# Designing a minibinder against RimM: what each edit did around W159

W159 is the residue to look at first on this target. It is a large aromatic side chain on a strand, and binder residues from two different helices lean on it. The target is the ribosome maturation factor RimM from an Acidobacteriota bacterium, a protein that helps assemble the small ribosomal subunit. Every structure and every binding outcome below is a model's plausible estimate; nothing here was measured.

On one side of W159 lies a greasy patch: L160, P161, L166, I181, P182 and L185, with L188 close by. On the other side the surface turns more polar, with H140, N142, H145 and Q147 around P143 and A144. The binder is a 67-residue minibinder made of three helices. In the starting design, helix 3 covered most of this ground, helix 1 ran past W159 towards L188, and helix 2 reached P143 and A144.

Target sequence: MSLNWKKEKQPQKSNLRCVGTISKPHGIHGAFFLHLESDLPQWLQNRESFYVEVDGHVVCSPVLSFKWKQNRPIITLELFRSRTDIESHTGTALYVLEEEARAACDEDFFFNSDLVGLEVLCRNPELTSPEKVGVIVAVHENPAHNQLEIRKDSGSVFWLPFVKGLILDIDLEKRQLTAVIPEGLDELS

Starting binder sequence: SMTREERVLKRAGEILEELLKERGVEKEFKNPQEMLDYVLENYGEDPDPKMQYALGNYALALNKLQQ

Modelled complex:
């Protein structure tokens, strides 16, 4: 049998996790700022390669340089050699293998993609158990802390900062996040 | 009428002013960015969940209104 599967020479997208996107160029030799998807910067800086989708194909690119400027990653990939290359690929996602990302999450790191879709339960001191308040539909980057956008059953949304003082527990197996919403602040929705 | 972001900014700002007053701060701010910068610098790591909630909403609302 000689069926040709060579057209799909890339890892399946279901086996990949987005860790960030190309934001803007840095310099003229192909370095770029990475817009991070999660709080895994220490793990990401040690990687030798990333997967990148280019022209409908996923390719593995070696990392030539990874450094920090003002708490933002600056990356040079072998795949991109010029500022023009970066300008034509702004918004392009960088990926890692899902299994590698999962192993990193076992060390209490969370990707934005793990958070979207979680049911949010609010601890209420007047009740014996947490009460469902909505579902996480987006994570927004923010100067203070990333903000969880939560959609209520009513369709309205509110923002919950992703900080330990408000997030009590995250259970990815049950797909639930337990939070504290201080009294009177639900009016911000 | 106000957009959602404008309503959130106004109300979160009022809560931040109340929280600052409780901490002995009655500083007047010339604009929302000045208030955000002050609260981030002095209370960005404040353990009070109410402070963090109001600060986060204020910052995000202001960011969206500047786009």
């Amino acid at each position: 049998m000689s069926l040709n599967w060579k057209k799909e020479k890339q890892p399946q997208k279901s086996n990949l996790r987005c860790v960030g996107t190309i934001s803007k160029p840095h310099g003229i030799h192909g370095a770029f700022f990475l817009h991070l998807e999660s709080d895994l910067p220490q793990w990401l800086q040690n990687r030798e390669s990333f997967y990148v989708e280019v022209d409908g194909h996923v390719v593995c690119s070696p990392v030539l340089s990874f450094k920090w400027k003002q708490n933002r990653p600056i990356i040079t990939l072998e795949l991109f050699r010029s500022r023009t290359d970066i300008e034509s690929h702004t918004g392009t996602a960088l990926y890692v293998l899902e299994e590698e990302a999962r192993a990193a999450c076992d060390e209490d790191f969370f990707f934005n993609s793990d958070l979207v879709g979680l049911e949010v339960l609010c601890r209420n001191p007047e009740l014996t158990s947490p009460e469902k308040v909505g579902v996480i539909v987006a994570v927004h980057e923010n100067p203070a802390h990333n903000q969880l956008e939560i959609r209520k059953d009513s369709g309205s949304v509110f923002w919950l900062p992703f900080v330990k003082g408000l997030i009590l527990d995250i259970d990815l197996e049950k797909r639930q996040l337990t939070a504290v919403i201080p009294e009177g602040l639900d009016e911000l929705s | 009428s106000m957009t959602r972001e404008e309503r959130v900014l106004k109300r979160a700002g009022e809560i931040l002013e109340e929280l600052l007053k409780e901490r002995g701060v009655e500083k007047e701010f010339k604009n929302p960015q000045e208030m955000l910068d002050y609260v981030l610098e002095n209370y960005g790591e404040d353990p009070d969940p109410k402070m963090q909630y109001a600060l986060g909403n204020y910052a995000l609302a202001l960011n969206k209104l500047q786009q």

Each mutant below is compared with the reference, meaning the best design so far.

## 1. L40→M/N57→Q

This mutant changed L40 on helix 2 and N57 on helix 3, and its predicted affinity decreased sharply. In the reference, the binder's L40 packed on the target's P143 and A144. N57 hydrogen-bonded to the backbone of W159 and packed on W159 and L188. With both edits in place, the model gave no trustworthy placement of the binder, so there are no new contacts to compare. Glutamine carries the same amide as asparagine on a longer chain, which may not suit so specific a spot, but the two edits can't be separated. The starting design remained the reference.

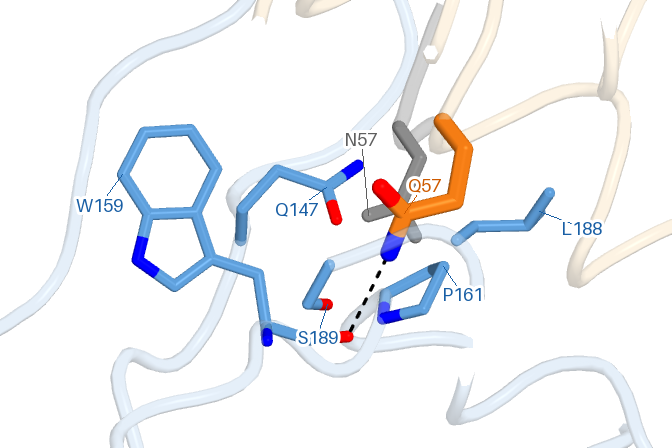
Close-up of N57→Q, with the old side chain in gray, the new one in orange and the target's Q147, W159, P161, L188 and S189 in blue. Dashes in these pictures mark polar contacts in a single prediction; the text counts only contacts that most of the models share.

## 2. V8→I/G44→L/Y53→F

The edits fell on helix 1 (V8), a loop (G44) and helix 3 (Y53), and together they were computed to be favorable. V8 had made only marginal contact with W159 and L188, while I8 packed on both and on S189. G44 had hardly met H145; L44 packed on A144, and its backbone hydrogen-bonded to H145. F53 kept most of the greasy patch that Y53 had covered and added F158 and W159, though it let go of L188. Elsewhere, R11 lost its salt bridge with E187. A likely reason for the gain is more nonpolar surface against a nonpolar site, but no single edit can claim the credit. This mutant became the new reference.

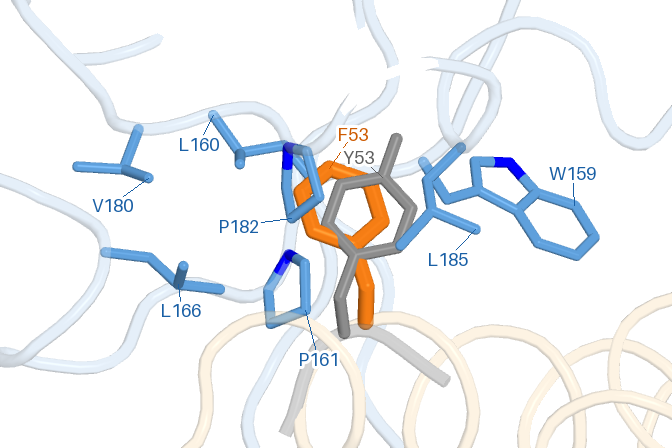
Close-up of Y53→F with the target's W159, L160, P161, L166, V180, P182 and L185.

## 3. F53→V/L60→W/A61→S

Here three helix 3 positions changed at once, and predicted binding was far weaker. In the reference, F53 filled the patch from F158 to L185, L60 packed on H140, N142, Q147 and W159, and A61 only grazed W159. The mutant had no reliable predicted pose, so its contacts can't be read. Valine is much smaller than phenylalanine and tryptophan much larger than leucine, so poor fit at either position is a fair guess. Nothing was carried forward.

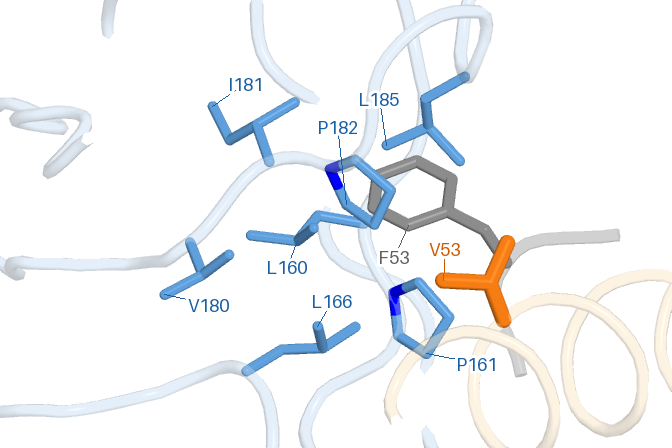
Close-up of F53→V with the target's L160, P161, L166, V180, I181, P182 and L185.

## 4. L40→R/F53→N

With arginine at 40 on helix 2 and asparagine at 53 on helix 3, predicted affinity decreased. F53 had packed across the whole greasy patch, whereas N53 kept only P182. R40 retained a faint touch on P143 and lost A144. On helix 1, R11, A12 and I15 moved onto L185, but I8 and R7 lost S189. The probable reason is that both edits put polar or charged groups where the target offers mostly nonpolar surface. The reference was unchanged.

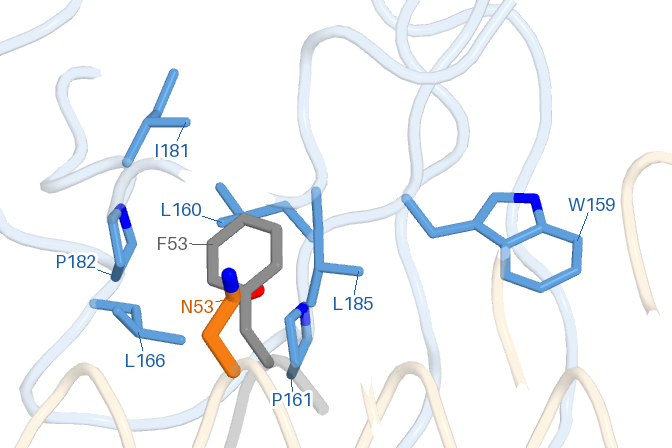
Close-up of F53→N with the target's W159, L160, P161, L166, I181, P182 and L185.

## 5. L44→P/L60→I

The loop residue L44 became proline and L60 on helix 3 became isoleucine; the pair was computed to be strongly unfavorable. P44 held no lasting contact with the target, so both the packing on A144 and the backbone hydrogen bond to H145 were gone. I60 still packed on N142, Q147 and W159 but not on H140. L40 also came away from P143 and A144. New contacts appeared, including a salt bridge from R4 to the target's E149, yet they did not rescue the prediction. Proline's backbone has less capacity for hydrogen bonding than leucine's, which may explain the lost bond to H145. The reference stayed in place.

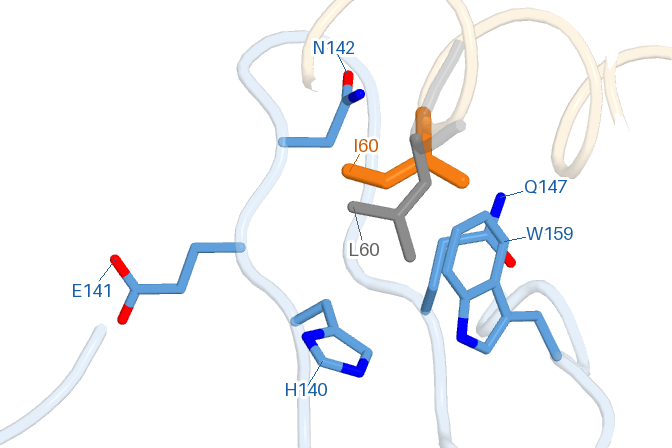
Close-up of L60→I with the target's H140, E141, N142, Q147 and W159.

## 6. S1→M/L44→P/F53→Y

This mutant combined an edit at the N-terminus, proline at loop position 44 and a return to tyrosine at 53. Predicted binding was much weaker. Residue 1 had no steady contact before or after. P44 only brushed H145. Y53 still packed on much of the greasy patch, regained L188, and hydrogen-bonded to the backbone of W159 and L185, but it no longer packed on F158 or W159. Proline at 44 is a reasonable suspect because the backbone bond to H145 vanished again, though tyrosine's share can't be ruled out. The reference carried on unaltered.

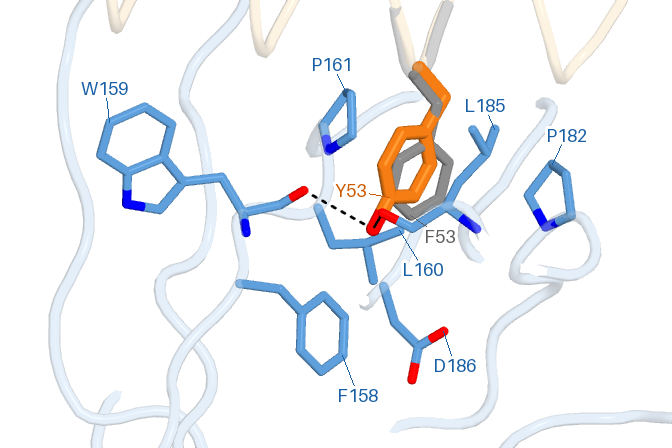
Close-up of F53→Y with the target's F158, W159, L160, P161, P182, L185 and D186.

## 7. I8→L/L60→Y

I8 on helix 1 became leucine and L60 on helix 3 became tyrosine, and predicted affinity fell by a wide margin. L8 packed on the same target residues as I8: W159, L188 and S189. Y60 kept H140, Q147 and W159, gained a hydrogen bond to W159 and lost its packing on N142. Further away, L40 lost P143 and L44 lost its backbone hydrogen bond to H145. Tyrosine is bulkier and more polar than leucine, which may have disturbed this region, but the contacts alone don't account for so large a drop. The edits were dropped.

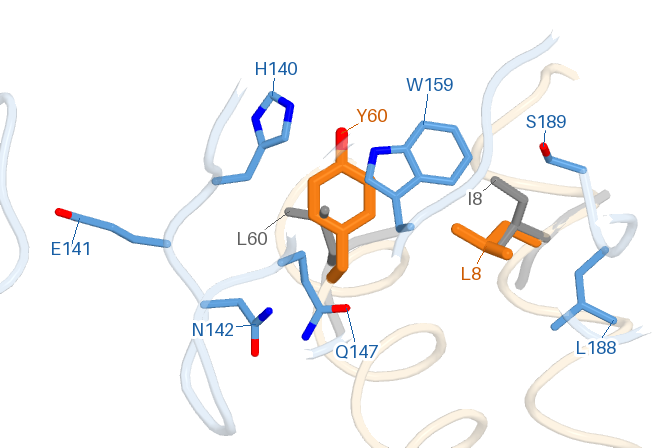
Close-up of L60→Y and I8→L with the target's H140, E141, N142, Q147, W159, L188 and S189.

## 8. Q52→L/A59→S

Both edits sat on helix 3, and predicted affinity increased. Q52 had packed only on V163; L52 packed on V163, G165 and L166. A59 had barely met N142 and A144, and S59 formed a hydrogen bond to N142. There was a cost, as L40 lost P143, and L60 exchanged its packing on N142 for a backbone hydrogen bond to the same residue. The chemistry fits both places, with a nonpolar side chain beside V163 and L166 and a small hydroxyl beside the polar N142. How the gain divides between them is unknown. This mutant became the reference.

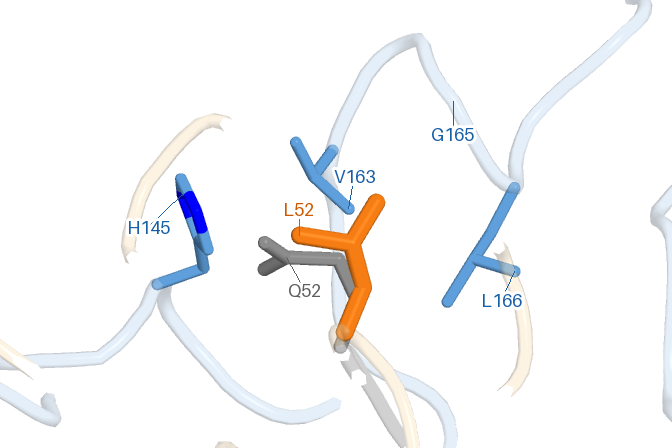
Close-up of Q52→L with the target's H145, V163, G165 and L166.

## 9. V39→F/N63→F

Phenylalanine was placed at 39 on helix 2 and at 63 on helix 3, and predicted binding was stronger. Position 39 had no steady target contact with either residue. N63 had none either, but F63 packed on N142 and P143. Around it, L40 regained P143, S59 added a hydrogen bond to the backbone of A144, and L60 packed on N142 again, while L55 lost A144. An aromatic ring against a proline is a plausible source of the gain, although F39 could have helped indirectly. Both edits were kept in the new reference.

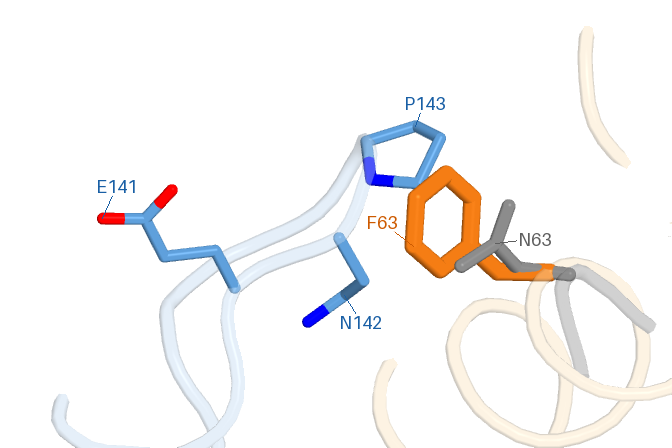
Close-up of N63→F with the target's E141, N142 and P143.

## 10. R4→Q/G56→A/A61→R

One edit was on helix 1 and two were on helix 3, and the mutant was computed to be far less favorable. In the reference, R4 packed on W159 and S189. G56 lay close to N142, A144, Q147 and P161 without firm packing, and A61 just reached W159. The model could not place this mutant with confidence, so the effects can't be split. G56 and A61 are both small residues near the target, and added bulk there may have been hard to fit. The reference did not change.

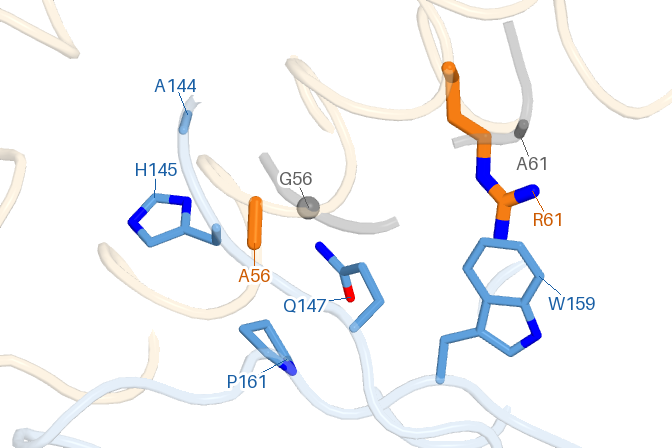
Close-up of G56→A and A61→R with the target's A144, H145, Q147, W159 and P161.

## 11. L52→W/S59→L

These helix 3 edits made predicted binding much weaker. W52 packed on L166 but lost V163 and G165. L59 packed on N142 and A144 in place of the hydrogen bonds S59 had made to N142 and to the backbone of A144. L40 lost P143 and A144, and L44 lost A144. Tryptophan's size and leucine's lack of hydrogen-bonding groups are both plausible causes. Neither edit was kept.

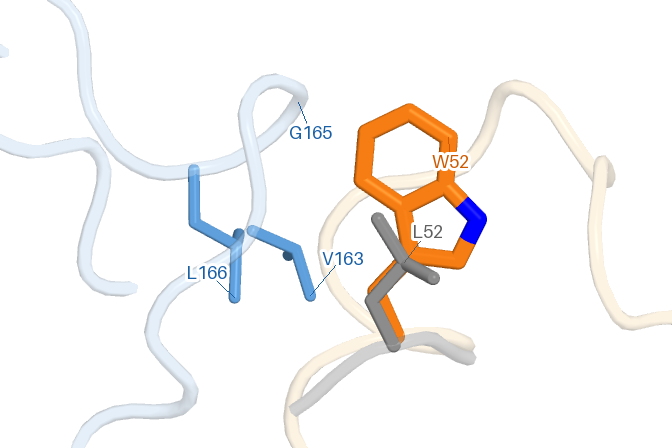
Close-up of L52→W with the target's V163, G165 and L166.

## 12. R4→H/I8→S/E45→N

Two helix 1 residues and one loop residue changed, and predicted affinity decreased. H4 still packed on W159 and S189 and added a hydrogen bond to S189. N45 hydrogen-bonded to H145, which E45 had scarcely touched. S8, by contrast, merely skimmed W159, L188 and S189, where I8 had packed on all of them, and R11 lost its hydrogen bond to the backbone of S189. The likeliest reason is that small, polar serine gave up nonpolar contact, and the new hydrogen bonds did not make up for it. The reference held.

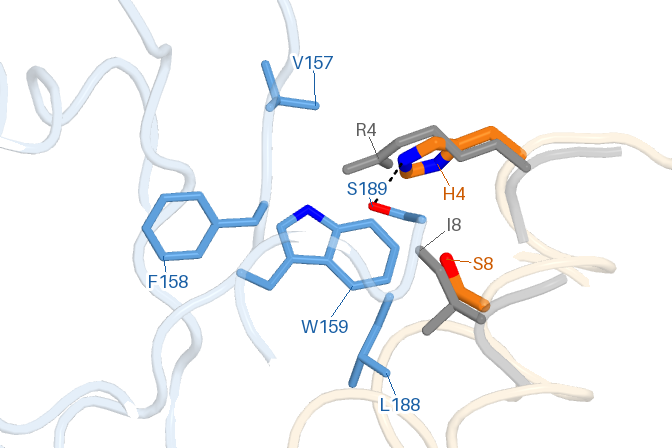
Close-up of R4→H and I8→S with the target's V157, F158, W159, L188 and S189.

## 13. L60→Y/A61→L

Neighboring helix 3 positions were edited, and predicted affinity dropped steeply. Y60 packed on the same residues as L60, and L61 packed on W159, which A61 had only grazed. The losses came on helix 1: R4 left W159, R7 left S189, and R11 lost its hydrogen bond to the backbone of L188. L44 and L55 picked up the target's W5, outside the usual site. The added bulk may have shifted helix 1, but that is a guess. The design to beat was still the same one.

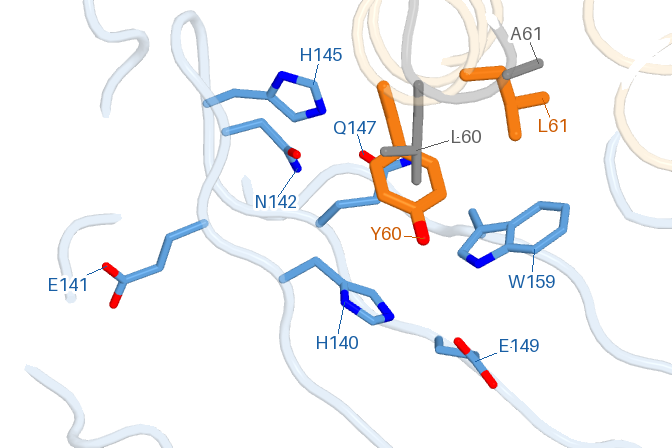
Close-up of L60→Y and A61→L with the target's H140, E141, N142, H145, Q147, E149 and W159.

## 14. R7→F/L44→V

With phenylalanine at 7 on helix 1 and valine at loop position 44, predicted binding was weaker. F7 packed on L188 instead of S189. V44 kept its packing on H145 and its backbone hydrogen bond there, but lost A144. I8 let go of L188, and R11 hydrogen-bonded to the backbone of E187 rather than L188 and S189. Valine's smaller side chain could explain the loss of A144, though not how much it mattered. The mutant was set aside.

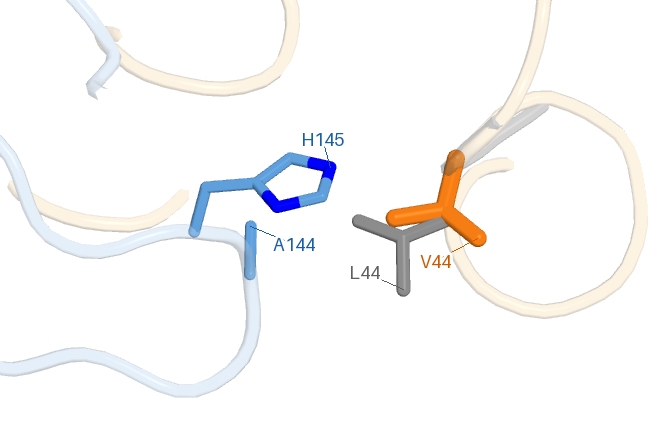
Close-up of L44→V with the target's A144 and H145.

## 15. I8→K/L60→Y

Lysine at 8 on helix 1 and tyrosine at 60 on helix 3 were together computed to be highly unfavorable. K8 packed on W159 and hydrogen-bonded to the backbone of L188, but lost its packing on L188 and S189. Y60 kept all of L60's packing and added hydrogen bonds to H140 and, through its backbone, to N142. R11 lost its hydrogen bonds to the backbone of L188 and S189. A charged lysine is a poor match for a nonpolar surface, which may be part of the reason. The reference stood.

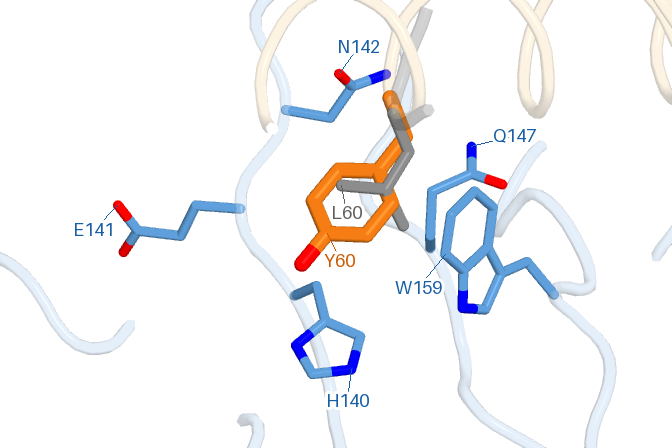
Close-up of L60→Y with the target's H140, E141, N142, Q147 and W159.

## The final design

The best design overall was the V39→F/N63→F mutant, which also carried V8→I, G44→L, Y53→F, Q52→L and A59→S. Its predicted affinity was far better than that of the starting design, and its interface was modelled with confidence.

Final binder sequence: SMTREERILKRAGEILEELLKERGVEKEFKNPQEMLDYFLENYLEDPDPKMLFALGNYSLALFKLQQ

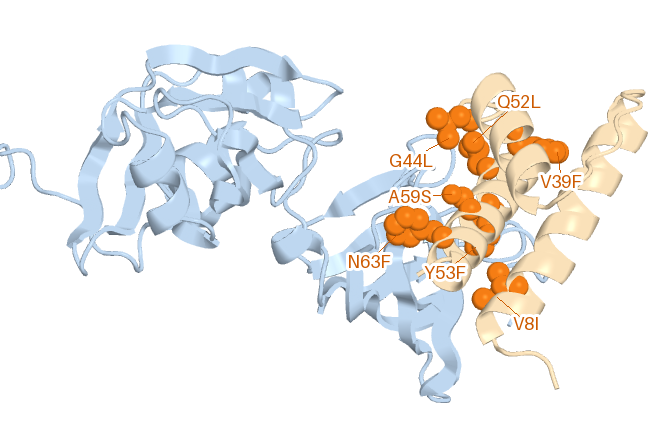
The whole final complex, with the target in pale blue, the binder in pale orange and the side chains that differ from the start shown as orange spheres.

## What this target wants from a binder

The predictions favor a nonpolar aromatic at 53, facing L160, P161, L166, I181, P182 and L185. Phenylalanine was in every improved design, while mutants with valine, asparagine or tyrosine there did worse, always alongside other edits. Next to it, they favor leucine at 52 against V163 and L166; the tryptophan mutant lost ground.

Around W159, they favor leucine at 60. Tryptophan, isoleucine and tyrosine all appeared in much weaker mutants, even when the packing looked intact, so matching contacts is not enough. At 8, isoleucine fits W159 and L188 well, and serine or lysine is best avoided. Leucine at 8 remains untested on its own. Asparagine at 57, glycine at 56 and alanine at 61 are safest left alone, though each was tested only in combination.

At the polar edge, a small hydrogen-bonding residue such as serine suits 59, beside N142 and A144. Leucine at 44 offers packing on A144 plus a backbone bond to H145. Proline there coincided with large losses both times. Phenylalanine at 63 and leucine at 40 suit P143, and arginine at 40 does not look promising.

In short, the predictions favor well-fitted nonpolar side chains over the greasy patch and W159, with small polar groups kept for the edge near N142. New hydrogen bonds did not reliably offset lost packing or a poor fit.